The target was an adhesin from Aeromonas.

Target sequence: MKTYIALAIIPLSAFAPQSQAENRVDLGSQALSNIRGAMGVNMVAGNNNQQGNLAAIALSGPAIVQFSQQNQSTTNLNGNQSVAILGSALSQSQGLVGINQGAGEANQQLNAFALSLDDSGIGVVTDINLSTSVAKTPSGKVPSNTTTSIYLDDNALTGSKGVIQVNQVTGQGNQAVNMVSLPLAGAVTTSP

Starting minibinder sequence: MTADEALKEAKRLAREELEKAEKEAKEKGGRRIPPNVVQILALIDEDGDLLYIQINYQVNEVED

In silico complex, binder last:
């Protein structure tokens, strides 16, 4: 089964290269449909972005995910930054699906999944440490010469089952983390 | 309602809220409030029933 790569198409007005400021990531219609099992996909345009899909699956004993990542950027963002999940992307998939889609500068995205199949009911502890050093524009803001867009089609993920983790990020200096431990946290971790 | 119908409706409502927030920002001073983070976590069982869904979003202010 093959991953379909989103296309960013920039019209040429005179055979000159298009602006390098625009970052666009599309997951195309029908992409990643009918996936079974575990799948992690990282898609990014721009500089100094960091993405991860982490899974720990233990047949016995604890399943533990720990992650630490630091990021620094001195580049300022400009131009259009867009991500899209189009059409029926990710449809009819079963199992563990982790998707990170980013466009911009110095963003950090993580999907973390931990599963213990042990009858002991050992909870999964996820210890995630992300830090980023913002050089010019504070996190959660975009420069006035920048536009951002995120699109998620109403038909995406249709008919899918299991665990679905999606992070879509545009802009700069954002941290987006999905964490899942099974059985669900809080119900199990209070009874060691 | 099926898990697919509930997920589709939740996405539609989130989009409507973002559009409403953008309109209100324009009326208050022309600030643009596009989304910069959208996160989805969904747990769906083998029968297609939704066990858990979380949709988070953040919107930006444009730097002055």
């Amino acid at each position: 089964m093959k991953t379909y790569i989103a296309l960013a198409i920039i019209p040429l007005s005179a055979f000159a290269p298009q602006s390098q400021a625009e970052n666009r990531v599309d997951l195309g219609s029908q992409a990643l449909s009918n996936i079974r099992g575990a799948m992690g996909v990282n898609m990014v345009a721009g500089n100094n972005n960091q993405q991860g899909n982490l899974a720990a699956i233990a047949l016995s004993g604890p399943a533990i995910v720990q992650f630490s990542q630091q990021n620094q950027s001195t580049t300022n963002l400009n131009g259009n930054q867009s991500v899209a999940i189009l059409g029926s992307a990710l449809s009819q998939s079963q199992g563990l699906v982790g998707i990170n889609q980013g466009a911009g500068e110095a963003n950090q995205q993580l999907n973390a999944f931990a599963l213990s199949l042990d009858d002991s009911g050992i909870g999964v502890v996820t210890d995630i440490n992300l830090s980023t050093s913002v050089a010019k524009t504070p996190s959660g803001k975009v420069p006035s010469n920048t536009t951002t867009s995120i699109y998620l089609d109403d038909n995406a993920l249709t008919g899918s089952k299991g665990v679905i983790q999606v992070n879509q990020v545009t802009g700069q200096g954002n941290q987006a983390v999905n964490m899942v431990s099974l059985p669900l946290a809080g119900a199990v971790t209070t009874s060691p | 309602m099926t898990a697919d119908e509930a997920l589709k409706e939740a996405k539609r409502l989130a989009r409507e809220e973002l559009e409403k927030a953008e309109k209100e920002a324009k009326e208050k001073g022309g600030r643009r409030i596009p989304p910069n983070v959208v996160q989805i976590l969904a747990l769906i069982d083998e029968d297609g029933d939704l066990l858990y869904i979380q949709i988070n979003y953040q919107v930006n202010e444009v730097e002055d």

All structures and changes in binding described here were computed, and none was checked by experiment.

The substitution P34G increased predicted affinity and was carried forward. Residue 34, in the binder's first strand, only grazed target Thr148 as either proline or glycine, but neighbouring Pro35 gained packing against target Ile150 and a backbone hydrogen bond to Thr170. Removing the rigid ring may have let the strand settle closer.

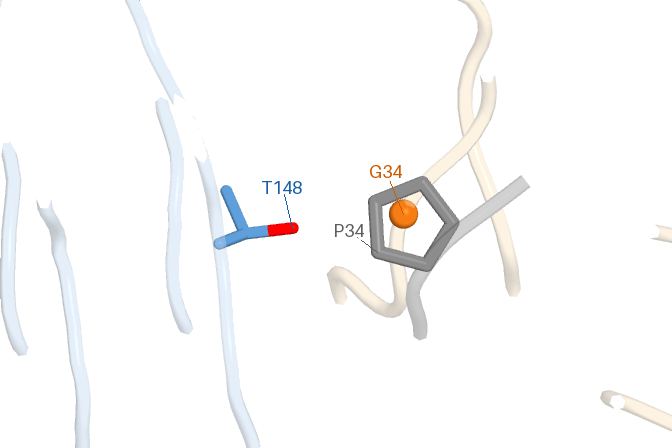
P34G beside target Thr148, with the old side chain in gray, the new one in orange and the target in blue. In every panel, a dashed line is a polar contact in that particular model; only those that persist from model to model count as bonds in the text.

I44F, further along that strand, was predicted to be deleterious and was dropped. Phenylalanine kept the packing on target Lys161 and the backbone pairing with Gly162, and also reached Ser160, so the contacts did not explain the loss.

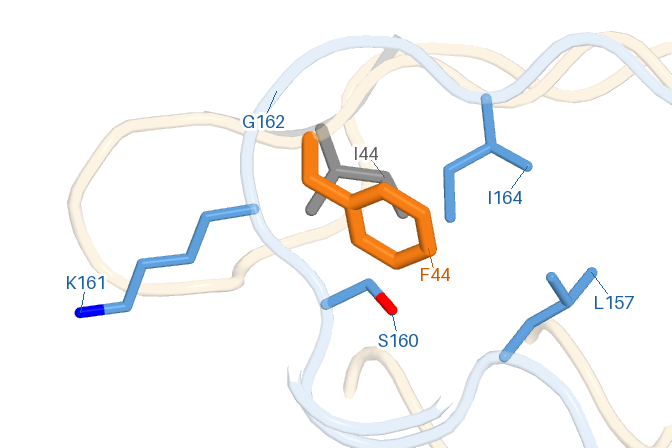
I44F with target Ser160, Lys161 and Gly162.

The candidate D45W/Q54N/E63R came out far behind in the prediction and could not be placed reliably on the target. Beforehand, binder Asp45 had grazed target Lys161, binder Gln54 had made no steady contact, and binder Glu63 had paired with the backbone of target Val142 and rested on Pro143. No single substitution could be blamed.

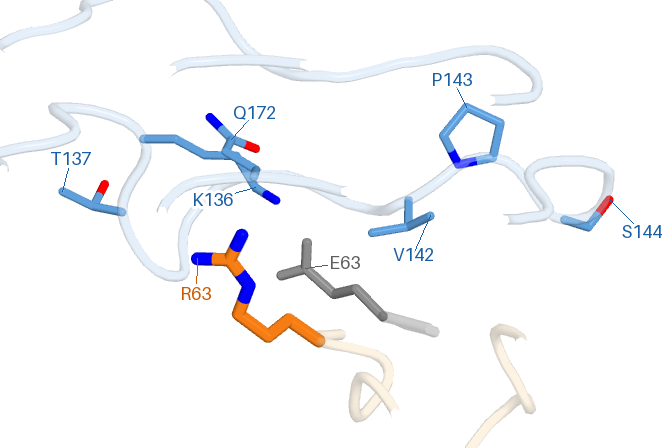
E63R with target Thr137, Val142 and Pro143.

Predicted affinity fell sharply with L41N/I44F/N60E, and no dependable complex emerged. The substitutions replaced binder residues that had packed against target Val180, Lys161 and Gly140, respectively. I44F had been unfavorable alone, but its share here was unknown.

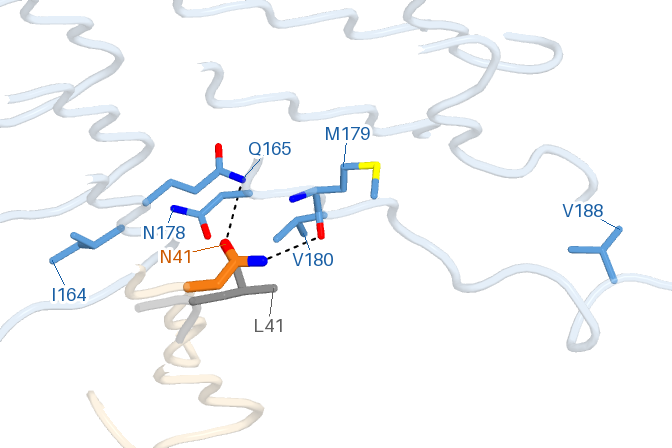
L41N with target Gln165, Asn178 and Val180.

With L41N alone, the binder was predicted to bind more weakly than the best design so far. This first-strand residue gave up packing on target Val180 for contact with Asn178 and hydrogen bonds to Gln165 and the Met179 backbone. Polar groups must shed water to form such bonds, which probably made them a poor exchange for hydrophobic contact.

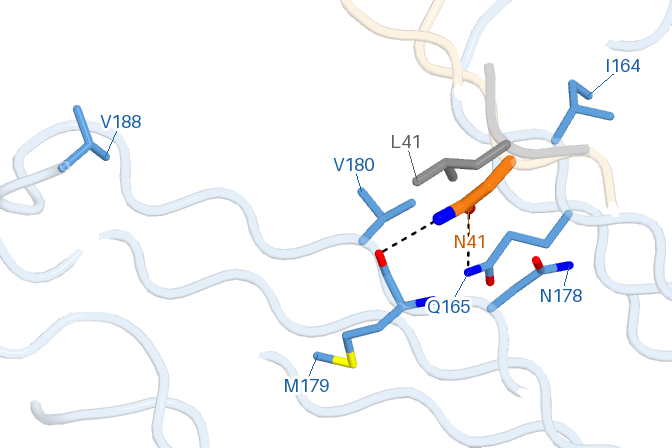
L41N with target Gln165, Met179 and Val180.

N36A, also in the first strand, was predicted to be beneficial and was retained alongside P34G. Backbone pairing with target Thr170 persisted, and binder Asn60 gained a hydrogen bond to the backbone of that same threonine. The side chain of binder Asn36 appeared dispensable, and trimming it may have made room for Asn60.

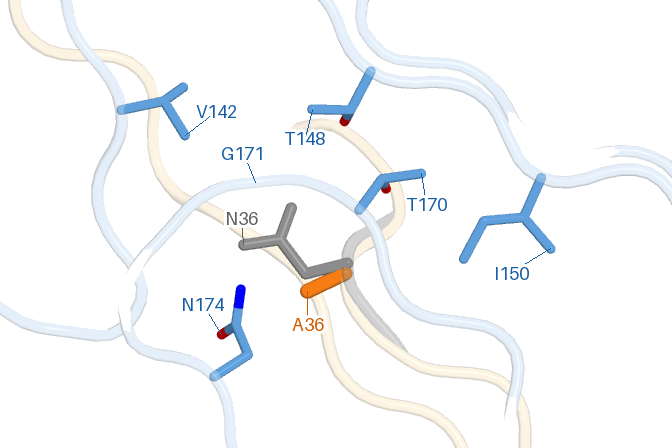
N36A with target Thr170, Gly171 and Asn174.

A42P lowered predicted affinity. Proline kept a backbone hydrogen bond with target Ile164 and added packing there, but binder Gln39 and Asn60 lost their hydrogen bonds to target Asn167 and Thr170, respectively. Proline lacks an amide hydrogen and restricts the backbone, so it may have distorted the paired strand.

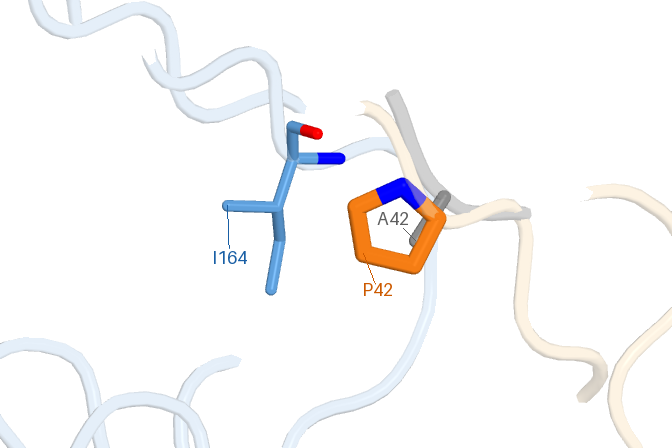
A42P beside target Ile164.

The prediction for Q39N was neutral, and glutamine stayed. The shorter amide preserved this first-strand residue's hydrogen bonds to target Asn167 and the Val177 backbone, while trading packing on Ala176 for a hydrogen bond to Asn178. The gain and loss plausibly cancelled.

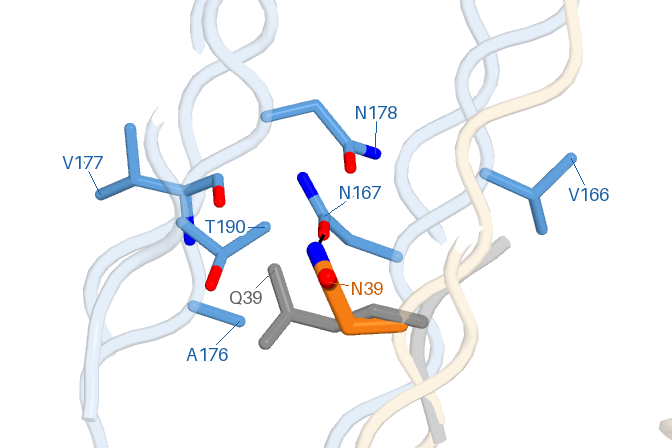
Q39N with target Asn167, Ala176, Val177 and Asn178.

L41N, now made on the P34G/N36A design, again came out behind in the prediction. Leucine had lain against target Gln165 and Val180, whereas asparagine formed the same polar contacts as before and left Val180. The repeat supported a preference for a hydrophobic side chain here.

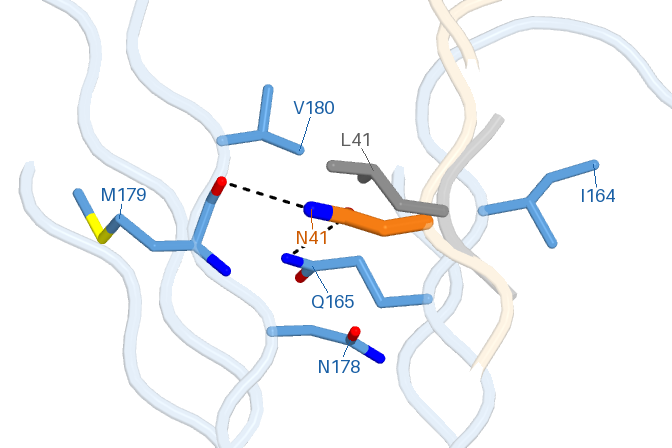
L41N with target Gln165, Asn178, Met179 and Val180.

I40N was predicted to be strongly deleterious, leaving no trustworthy binding pose. Binder Ile40 had packed against target Leu152 while its backbone bonded to Val166 and Asn178. A polar amide was probably ill suited to this hydrophobic patch in the middle of the strand pairing.

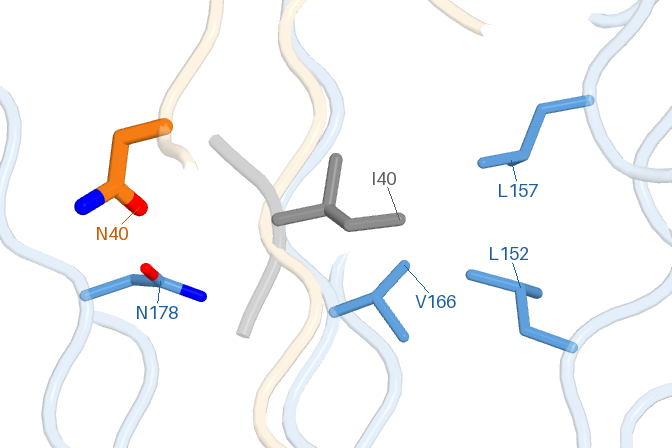
I40N laid onto the earlier design's pose, with target Leu152, Leu157, Val166 and Asn178.

V62K, in the binder's second strand, decreased predicted affinity. Valine had rested against target Val142 and Ser144, whereas lysine kept only Ser144. A long, charged side chain was probably a poorer partner for target Val142 than a compact hydrophobic one, and valine also favors a strand conformation.

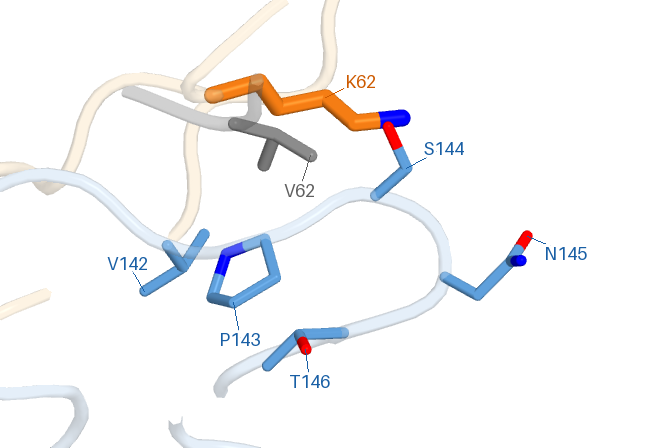
V62K with target Val142, Pro143 and Ser144.

For L7A/P35A/E63L, predicted affinity decreased greatly and the binder's placement became uncertain. Binder Pro35 had packed against target Thr148, Ser149 and Ile150, while Leu7 in the binder's helix had brushed target Leu157, and binder Glu63 had paired with target Val142. Lost proline packing may have contributed, but this candidate did not separate the effects.

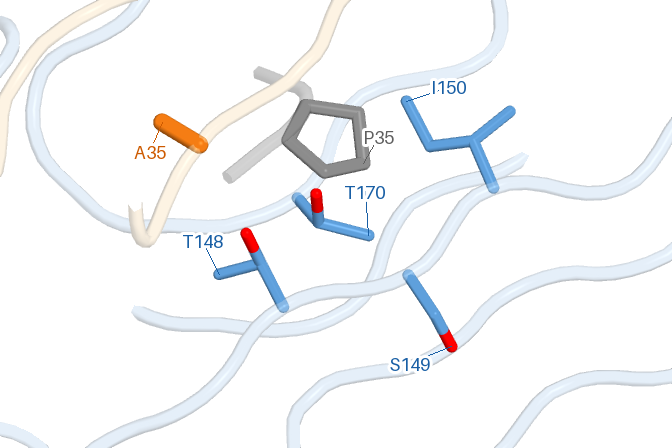
P35A laid onto the earlier design's pose, with target Thr148, Ser149, Ile150 and Thr170.

D4Y/I40P/E63D was predicted to bind far more weakly, and its position on the target could not be established. Asp4 in the binder's helix had touched target Thr158 and hydrogen bonded to the Gly159 backbone. Proline at binder position 40 could not donate a backbone hydrogen bond, making disrupted pairing with target Val166 a plausible cause, although the bulky tyrosine or the shortened acid near target Val142 may also have mattered.

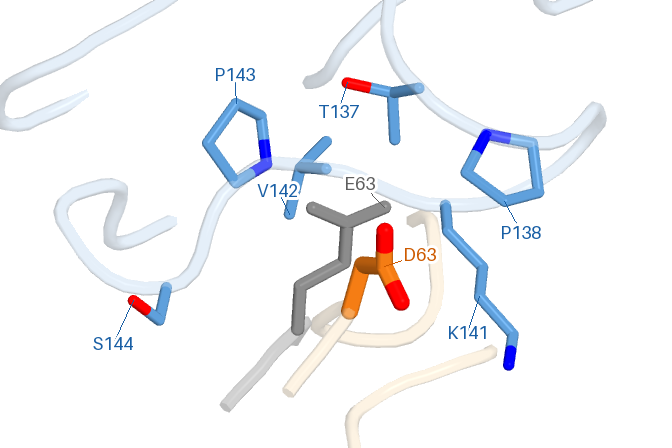
E63D with target Thr137, Lys141, Val142 and Pro143.

G34R/I40L/E63L came out ahead in the prediction and, together with N36A, became the best design so far. Where glycine had only grazed target Thr148, binder Arg34 lay against target Val142, Thr147 and Thr148 and hydrogen bonded to the Thr146 backbone. Leu63, in the binder's terminal loop, kept its backbone pairing with target Val142 and added packing on Pro138, Lys141 and Val142. Binder Leu40 remained paired with target Val166 but lost the contacts with Leu152 and Asn178. Elsewhere, binder Ala42 gained packing on target Ile164, binder Asn60 exchanged its bond to target Thr170 for contact with Gly140 and Lys141, and binder Pro35 lost some packing. Fuller coverage of the target loop around Val142 may have outweighed the losses, but no one substitution could be credited.

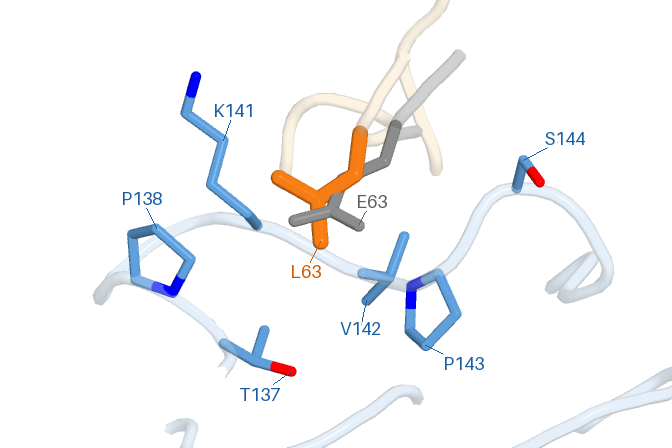
E63L with target Pro138, Lys141 and Val142.

A large drop in predicted affinity followed R34S/I44F/L63P. Binder Ser34 offered a hydrogen bond to target Thr148 in place of arginine's broad contact, and binder Pro63 lost the backbone pairing with target Val142, only brushing it and Ser144. Binder Asn60 also lost its packing on target Gly140 and Lys141. A loosened hold on this target loop probably added to the cost of I44F, which had been unfavorable alone despite making more contact.

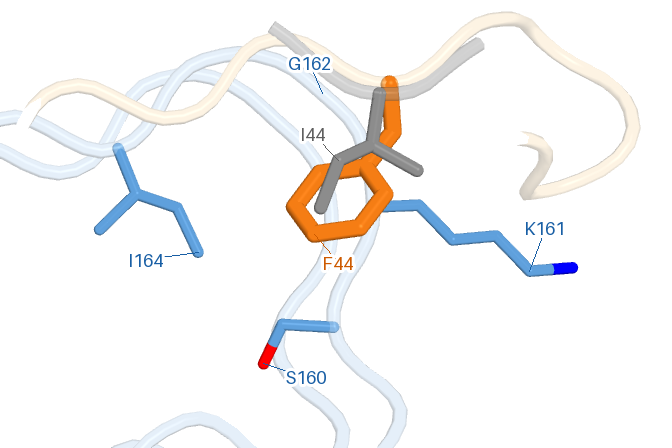
I44F with target Ser160, Lys161, Gly162 and Ile164.

L40A fell far behind the best design so far in the prediction. Backbone pairing with target Val166 survived, and only the packing of binder Ala42 on target Ile164 disappeared, so the contacts hardly accounted for so large a loss. Taken with I40N, the result suggested that this position needed hydrophobic bulk, perhaps to fill the space near target Leu152 and Leu157 or to support the binder's own fold.

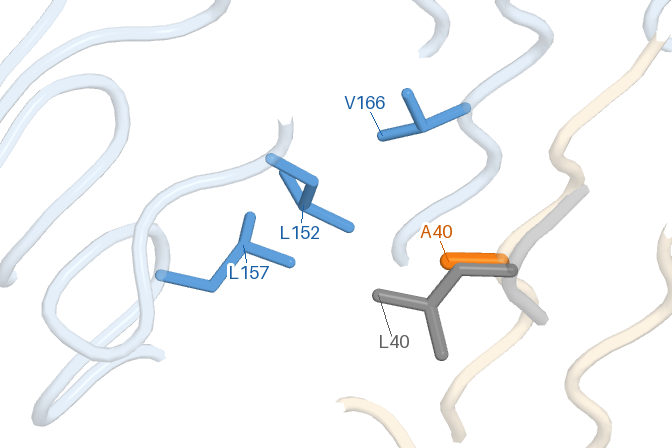
L40A with target Leu152, Leu157 and Val166.

On its own, L7A was predicted to be deleterious. This helix residue went from grazing target Leu157 to grazing Ala156, and binder Ala42 again lost its packing on target Ile164. Since its direct contact was slight, the leucine may have served mainly to seat the binder's helix against its strands.

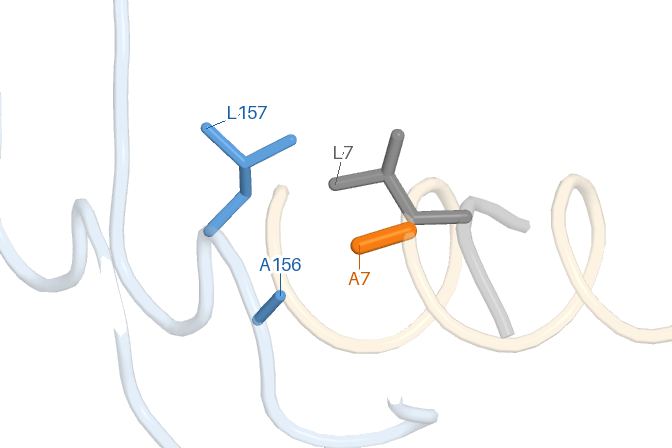
L7A with target Ala156 and Leu157.

L63V left predicted affinity about unchanged, and leucine was kept. Valine retained the packing on target Lys141 and the backbone pairing with Val142, and gained a backbone hydrogen bond with Ser144 while giving up packing on Pro138 and Val142. Either aliphatic side chain seemed acceptable in this loop position.

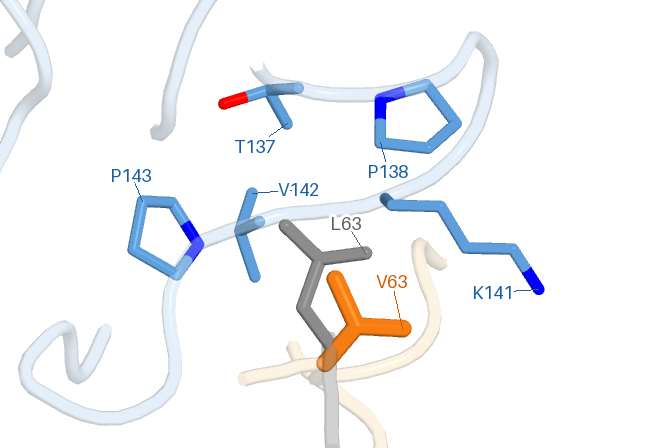
L63V with target Pro138, Lys141 and Val142.

The best design overall carried P34R/N36A/I40L/E63L relative to the start. It was predicted to bind much more tightly than the starting design, and its interface was modelled with confidence.

Final minibinder sequence: MTADEALKEAKRLAREELEKAEKEAKEKGGRRIRPAVVQLLALIDEDGDLLYIQINYQVNEVLD

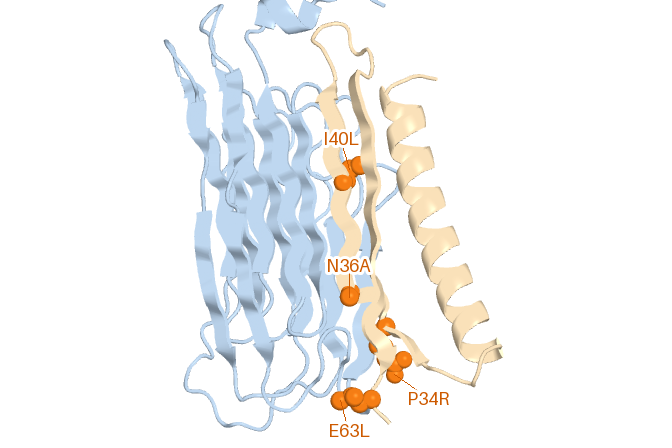
The whole final complex, with the target in pale blue, the binder in pale orange and the side chains that differ from the start as orange spheres.

The predictions favored a binder whose first strand paired with the target backbone, through binder positions 36, 38, 40, 42 and 44 opposite target Thr170, Gln168, Val166, Ile164 and Gly162. Along this binder strand they favored alanine over asparagine at 36, an amide of either length at 39, isoleucine or leucine at 40, and leucine at 41 against target Val180. The target stretch from Pro138 to Thr148 was covered by binder Arg34 and residues 60 to 63, with valine preferred to lysine at 62 and leucine or valine at 63, although the benefits of Arg34 and Leu63 were never isolated. The binder's helix supplied Asp4 beside target Thr158 and Gly159, and the basic Lys8, Lys11 and Arg15 around target Asp154, none of which was varied singly. The predictions disfavored asparagine at binder positions 40 and 41, truncation to alanine at 7 or 40, phenylalanine at 44 and proline at 42. Proline at 40 or 63 and the loss of Pro35 occurred only in combinations, all of which were predicted to bind far more weakly.